A designed minibinder against carbonyl reductase from Secundilactobacillus paracollinoides

The starting design was a 63-residue minibinder, modelled with one of its strands paired against a strand of the carbonyl reductase and its helix lying along a target helix. Nothing described here was measured: every structure and every effect on binding was a computed prediction.

Target sequence: MSITLAIPLLKKAPFGKIITITSDMGSLGLATDPTSMFSKIIAFPYQASKTALNAMVVSYSKELKDTNITSNAVNPGMTATDLMDKKAFEANGAKTVEQGAARAIELALDPKNELNGTFTSDQGPEPW

Starting binder: MNLALIRTPFTAVLLVFPDSPGEPGEPPEDLDDEDVEVIVDDASSGFSPTMIRLVAEALKRAQ

This is the structural model for those sequences.
Amino acid sequence: MSITLAIPLLKKAPFGKIITITSDMGSLGLATDPTSMFSKIIAFPYQASKTALNAMVVSYSKELKDTNITSNAVNPGMTATDLMDKKAFEANGAKTVEQGAARAIELALDPKNELNGTFTSDQGPEPW
Amino acid sequence: MNLALIRTPFTAVLLVFPDSPGEPGEPPEDLDDEDVEVIVDDASSGFSPTMIRLVAEALKRAQ
Repeated sequence: MSITLAIPLLKKAPFGKIITITSDMGSLGLATDPTSMFSKIIAFPYQASKTALNAMVVSYSKELKDTNITSNAVNPGMTATDLMDKKAFEANGAKTVEQGAARAIELALDPKNELNGTFTSDQGPEPW
Repeated sequence: MNLALIRTPFTAVLLVFPDSPGEPGEPPEDLDDEDVEVIVDDASSGFSPTMIRLVAEALKRAQ
């Protein structure tokens, strides 16, 4: 299944939502901000892949803007999706998985479905 | 990319995850019922079953 093939299924519901799990590592705003720790990180293949996800989110938000479907990016922080050892993850705070899901849940439950083309975490807006 | 489609009568959510090496993914158990349908891309080994479960459970409770 691809995002394009899922679009007809999303249109069948009154509210359709594409919620893409991205990362701070994909933020060019953070990467170029000298006060940000991300300006000191060099991780090209990983960073570029996350930036491409952010670009995809923005592209769908524009393509679908006149539909019932919204497209948004979420920075979950450090979660199990980042392949942390589950035992190490639990030792460092099992709540990071729940925290990583919190913003996605807020978007999923938004009854107005008016947020479109945003990049956020549970701490608020993130620069692209 | 790995996809999880969670459908209810009022809302359809497509969760999109980056491709990442990880433990083999199985769909979370006991999420499907008459009001909630979860479809996971079985070609994926990098999705987050916990996040899918939490979102699906939240949508189910909001019905």

The binder's second strand made backbone hydrogen bonds from Ala12, Leu14 and Val16 to the target's Phe15, Lys17, Ile19 and Ile21. Its first strand rested against the target's N-terminal region, while its helix covered the target surface from Val97 to Leu109. Most side-chain contacts were nonpolar. All swaps below were made in the binder, and each round was built on and compared with the best design so far.

1. The swaps L5W and L59E were predicted to weaken binding sharply and were discarded. The binder's Leu5 had lain against target Leu9, and its Leu59 against target Ala108, but the variant could not be placed reliably on the target. A bulky indole may have crowded the first site, or a carboxylate may have been ill suited to the nonpolar second one.

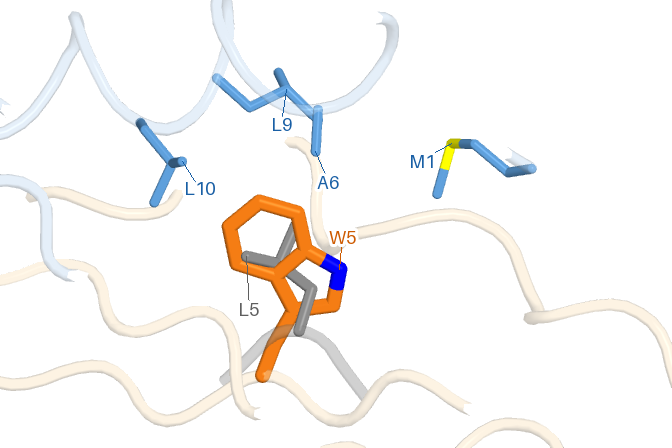
The L5W swap beside target Met1, Ala6, Leu9 and Leu10, with the old side chain in gray, the new one in orange and target residues in blue, as in all close-ups. Throughout, dashed lines are the polar contacts of just the one model drawn; some don't hold up in repeat predictions, and the text doesn't count them.

2. With P9I and S20N, the modelled interaction became much weaker, and the starting design was retained. Binder Pro9 had only grazed target Pro14, and binder Ser20 had no lasting contact, yet no dependable bound arrangement emerged. The contacts offered little explanation, although losing a proline could have loosened the loop leading into the pairing strand.

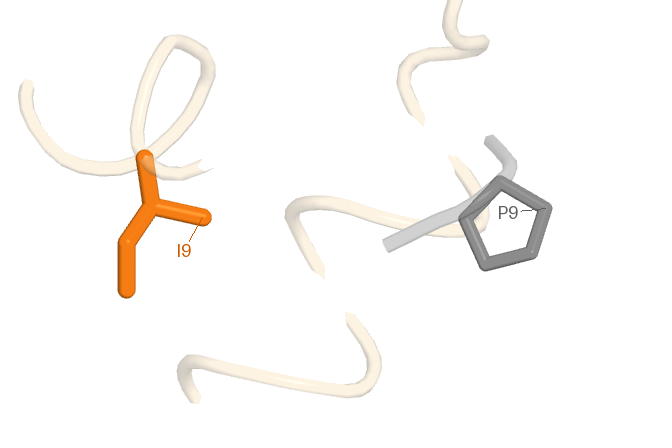
The P9I swap, laid onto the earlier design's pose, with no target residue near enough to draw.

3. Combining R7K with L14Y greatly weakened predicted binding, so neither was kept. Binder Lys7 no longer sat near the like charge of target Lys12, as Arg7 had. Binder Tyr14 preserved the leucine's backbone bonds and its contacts with target Ile3, Ala6, Leu10 and Ile18, and also reached Ser2. The binder's Leu54 gained target Val97, but its Met1 lost target Ile3, Leu53 and Met56, suggesting that the larger ring had displaced neighbouring packing.

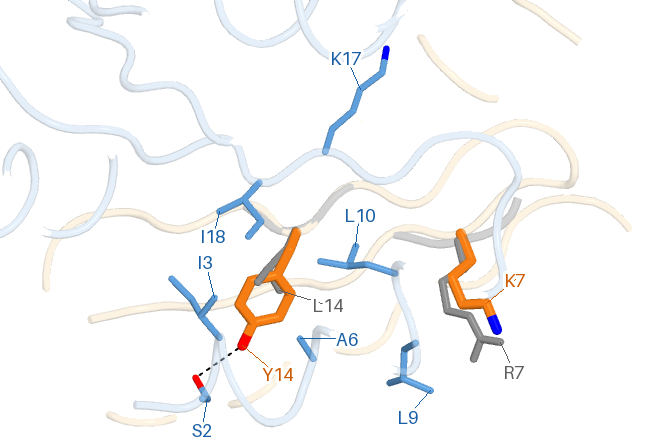
The L14Y and R7K swaps, with target Ser2, Ile3, Ala6, Leu9, Leu10, Lys17 and Ile18.

4. L3T, R7T and P21W left predicted binding essentially unchanged and were not adopted. Binder Trp21 settled against target Ile21, Pro76, Thr79 and Thr81, where the proline had made no stable contact, and binder Thr7 removed the like-charge pairing. However, binder Thr3 traded the leucine's packing on the target's first three residues for a hydrogen bond to the backbone of target Met1, and the binder's own Met1 lost target Ile3 and Leu53. Gains and losses may have cancelled.

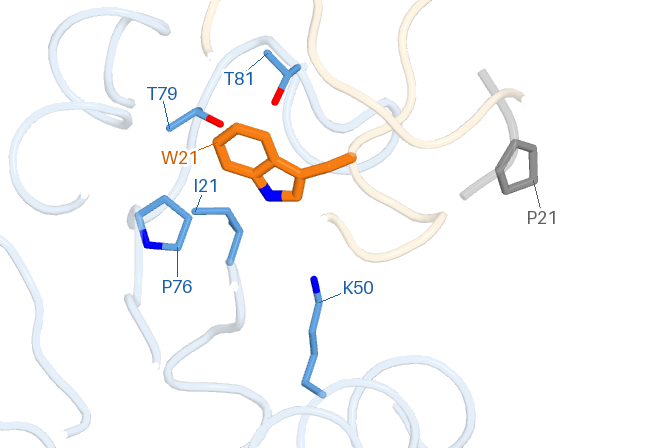
The P21W swap, with the old binder laid onto the new pose, near target Ile21, Lys50, Pro76, Thr79 and Thr81.

5. The pair A12F and L15V made the modelled interaction far weaker and was rejected. Binder Ala12 had touched target Leu10 and bonded to the backbone of Phe15 and Lys17. In the variant the binder sat differently: its Phe12 paired with target Ile21, at the other end of the strand, and its Val15 met target Leu10 rather than Ile19. The original arrangement probably lacked room for a ring at position 12.

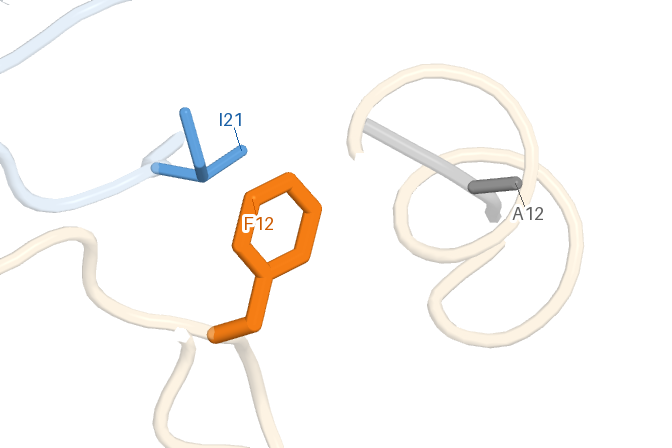
The A12F swap, with the old binder laid onto the new pose, beside target Ile21.

6. F10K and P21L were predicted to strengthen binding, and this variant became the best design so far. Binder Lys10 kept the backbone bond to target Phe15, an interaction that required no aromatic side chain. Binder Leu21 brushed target Asp82, and binder Leu5 extended its packing to target Leu10. Lysine may have suited an exposed loop better than phenylalanine, but the contact changes were small and neither swap could be credited alone.

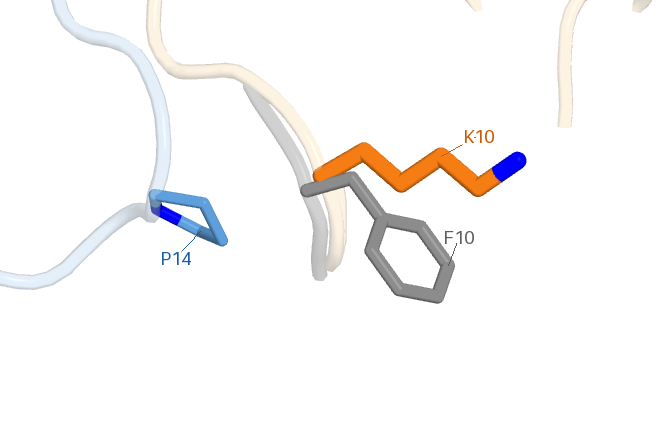
The F10K swap beside target Pro14.

7. After L5P and S20D, predicted binding fell steeply, and the round 6 design stood. Binder Leu5 had covered target Leu9 and Leu10, while binder Ser20 had lightly touched target Leu83. The variant had no trustworthy placement. Proline lacks a backbone amide hydrogen and may have disrupted the first strand as well as removing the leucine's packing, though the aspartate could also have contributed.

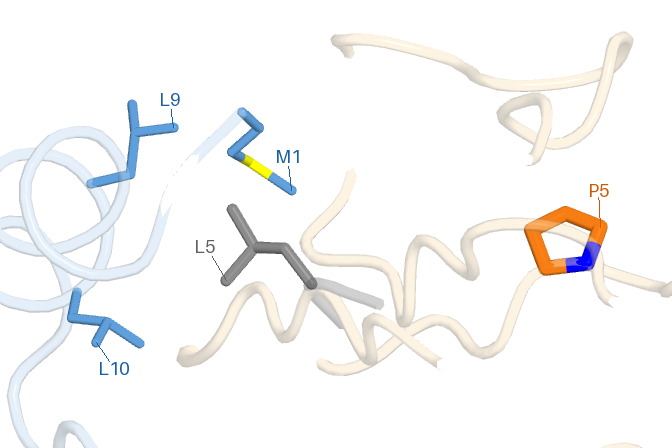
The L5P swap, laid onto the earlier design's pose, with target Met1, Leu9 and Leu10.

8. S20G with V55A made no appreciable difference to the modelled interaction and was set aside. Binder Gly20 gave up the faint contact with target Leu83, and binder Ala55 grazed only target Ile105, where valine had also grazed Ala108. The backbone bond to target Phe15 passed from binder Lys10 to Thr11, which left target Lys17, and binder Leu59 gained target Leu109. Both replaced side chains appeared to be peripheral.

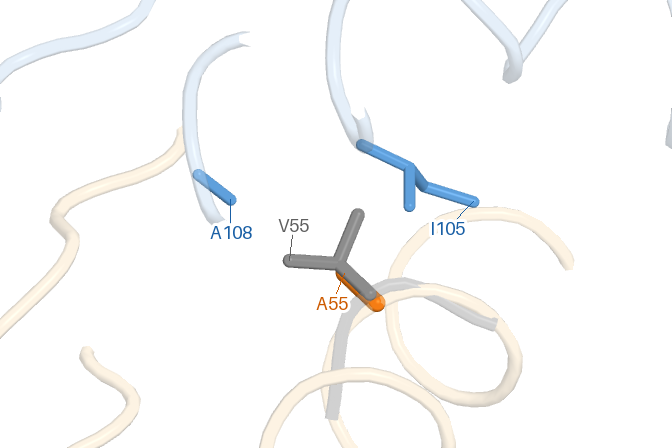
The V55A swap beside target Ile105 and Ala108.

9. Introducing T11A and L14I weakened predicted binding, and the pair was dropped. Binder Ala11 lost the threonine's packing on target Lys17 and only skimmed Ala13, Pro14 and Phe15. Binder Ile14 kept its backbone bonds and its contacts with target Ala6 and Leu10, but not Ile3 or Ile18. The binder's Leu5 also lost target Leu10, and its Lys10 lost the bond to target Phe15. Isoleucine branches nearer the backbone than leucine and may have filled the site less completely.

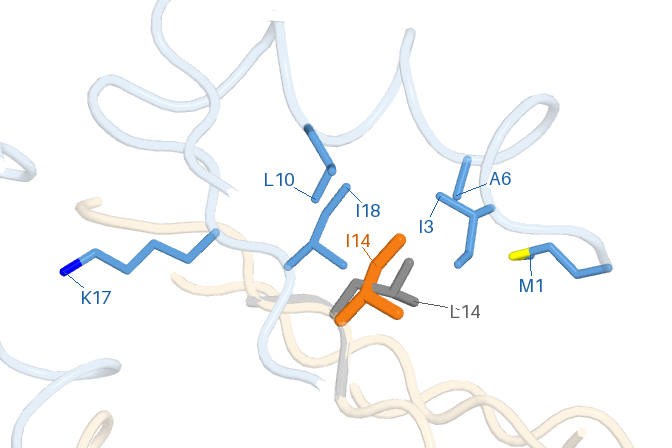
The L14I swap among target Met1, Ile3, Ala6, Leu10, Lys17 and Ile18.

10. The modelled interaction got weaker with L15V, I39V and L54D, none of which was carried forward. The shorter binder Val15 scarcely reached target Ile19, although binder Val39 sat more firmly on target Met1. On the binder's helix, Asp54 lost the leucine's packing against target Glu98, and Thr50 lost target Val97. An aspartate offered little nonpolar surface and may have been disfavoured near the acidic Glu98.

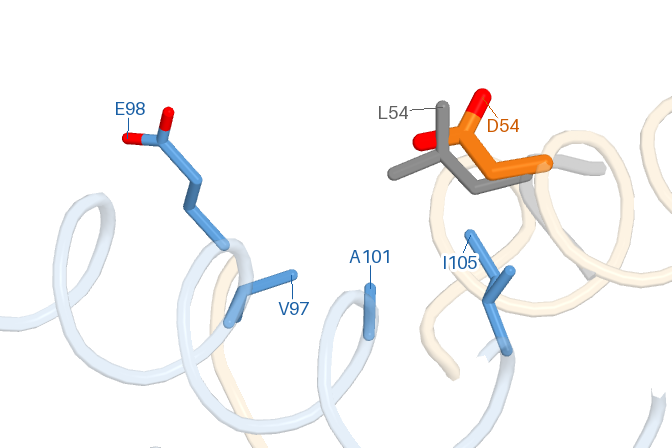
The L54D swap with target Val97, Glu98, Ala101 and Ile105.

11. A12G together with L14I was predicted to weaken binding severely and was discarded. The backbone bonds at both positions survived, but binder Gly12 lost target Leu10 and binder Ile14 again missed target Ile3. The binder's Leu5 and Thr11 also came away from target Leu10 and Lys17, respectively. The larger loss than in round 9, which shared L14I, suggested that alanine's methyl group or its stiffer backbone mattered at position 12.

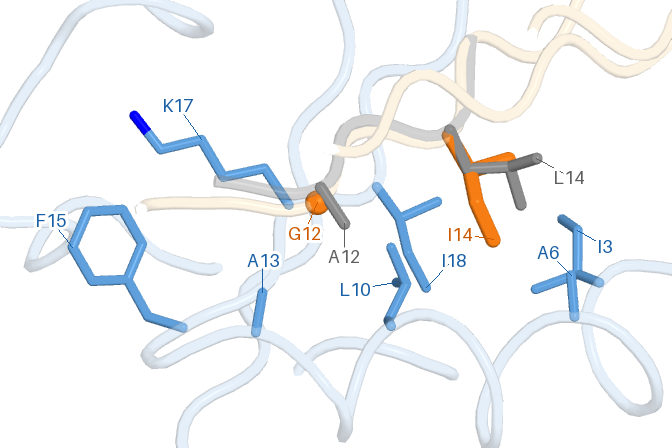
The L14I and A12G swaps, with target Ile3, Ala6, Leu10, Ala13, Phe15, Lys17 and Ile18.

12. K10A, V13T and L21M produced a much weaker modelled interaction, leaving the round 6 design in place. No convincing bound arrangement was found. Binder Val13 had fitted among target Lys17, Ile19 and Ala108, and threonine, although similar in shape, would have put a hydroxyl into this largely nonpolar spot. That was a plausible cause, but it could not be separated from the two loop swaps.

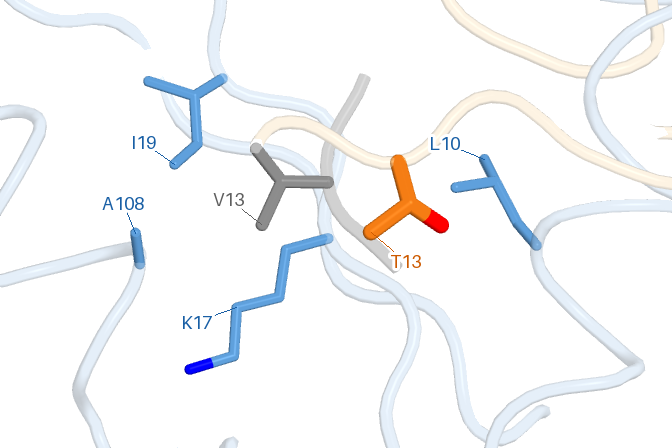
The V13T swap, laid onto the earlier design's pose, with target Leu10, Lys17, Ile19 and Ala108.

13. The two tyrosine swaps, A12Y and L15Y, greatly weakened predicted binding and were rejected. Binder Ala12 and Leu15 had rested on target Leu10 and Ile19, respectively, whereas the variant could not be positioned with confidence. Taken with rounds 5 and 11, this suggested that position 12 needed a side chain, but only a small one.

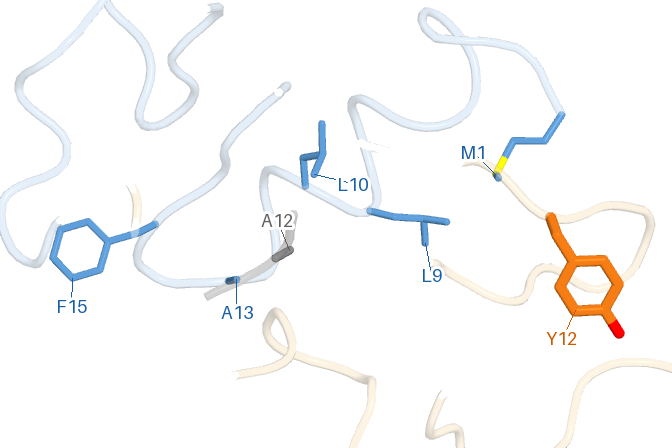
The A12Y swap, laid onto the earlier design's pose, with target Met1, Leu9, Leu10, Ala13 and Phe15.

14. With L14F and L59V, the modelled interaction got weaker, and the variant was not retained. Binder Phe14 kept the leucine's contacts and added target Ser2, but the binder's Met1, Leu3 and Leu5 lost target Met56, Ile3 and Leu10, respectively. As with tyrosine, the ring seemed to push the neighbouring segment away. Binder Val59 only grazed target Ala108 and Leu109, and a new bond from binder Thr11 to the backbone of target Phe15 apparently did not compensate.

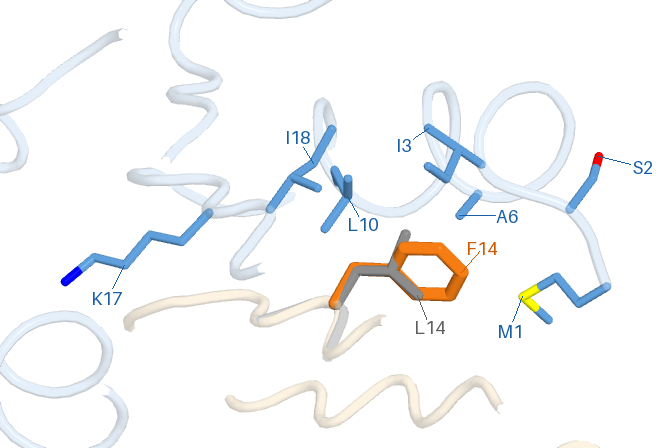
The L14F swap among target Met1, Ser2, Ile3, Ala6, Leu10, Lys17 and Ile18.

15. P18G, G46R and S48E strengthened predicted binding and were carried forward as the best design so far. Binder Gly18 barely reached target Ile21, Lys50 and Leu53, on which proline had packed, and binder Arg46 and Glu48 made no lasting target contact. Binder Leu21 now lay against target Tyr46, while binder Thr11 exchanged packing on target Lys17 for a bond to the backbone of Phe15. Glycine may have freed the loop to settle, or the other two swaps may have stabilized the binder's helix.

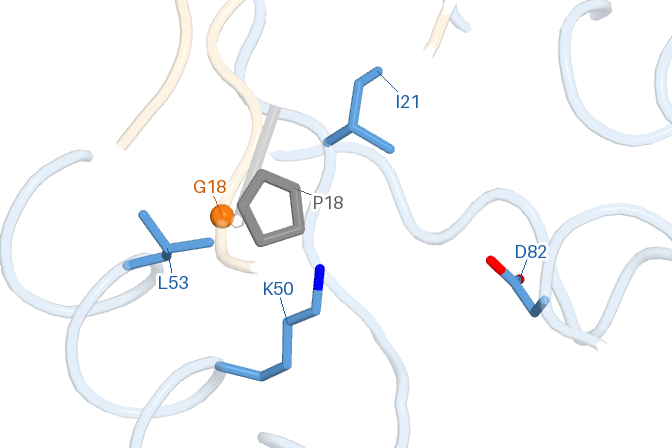
The P18G swap with target Ile21, Lys50, Leu53 and Asp82.

16. D19E, P24E and D32S were predicted to weaken binding markedly and were not kept. None of these binder loop positions held a stable target contact before or after. The binder even gained contacts, from its Asp41 to target Met1 and from its Phe47 to target Pro76, so the interface did not explain the loss.

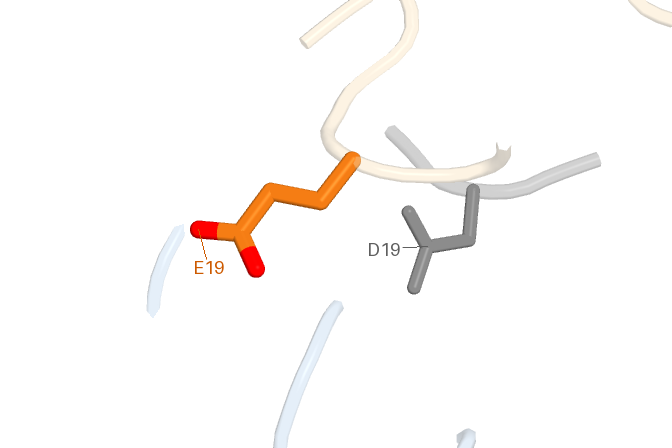
The D19E swap, with no target residue near enough to draw.

The best design overall was that of round 15, carrying F10K, P18G, P21L, G46R and S48E. Its interface was modelled with confidence, and it was predicted to bind far more strongly than the starting design.

Final binder: MNLALIRTPKTAVLLVFGDSLGEPGEPPEDLDDEDVEVIVDDASSRFEPTMIRLVAEALKRAQ

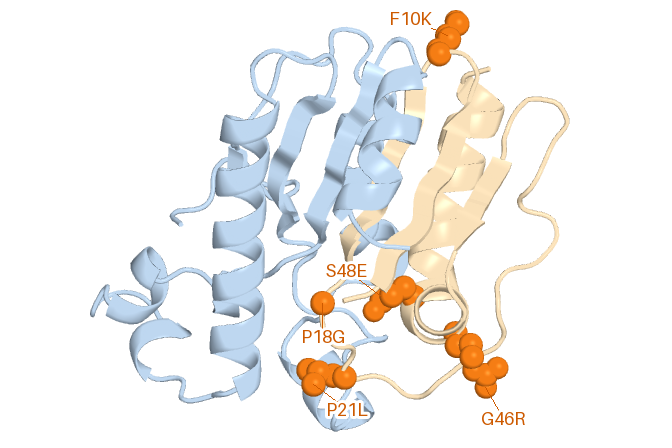
The final complex, with the target in pale blue, the binder in pale orange and the side chains that differ from the start as orange spheres.

Although no swap was tested alone, the predictions favoured a binder strand paired with the target from Phe15 to Ile21, with closely fitting nonpolar side chains. On the binder, this meant a small alanine at 12, valine at 13, and leucine at 14 facing target Ile3, Ala6, Leu10 and Ile18. Binder Leu15, Val16 and Phe17 continued the packing along the target strand. On either side, binder Leu3 and Leu5 covered the target's N-terminal region, and binder Thr50, Met51, Leu54, Ala58 and Leu59 covered its helix from Val97 to Leu109.

The predicted gains came from swaps around this core, leaving the binder with lysine at 10, glycine at 18, leucine at 21 against target Tyr46, and charged residues at 46 and 48. The predictions argued against rings or glycine at binder position 12, rings or isoleucine at 14, tryptophan or proline at 5, a hydroxyl at 13, and acids at 54 or 59. They favoured preserving the strand pairing and the packing around it over simply adding contacts.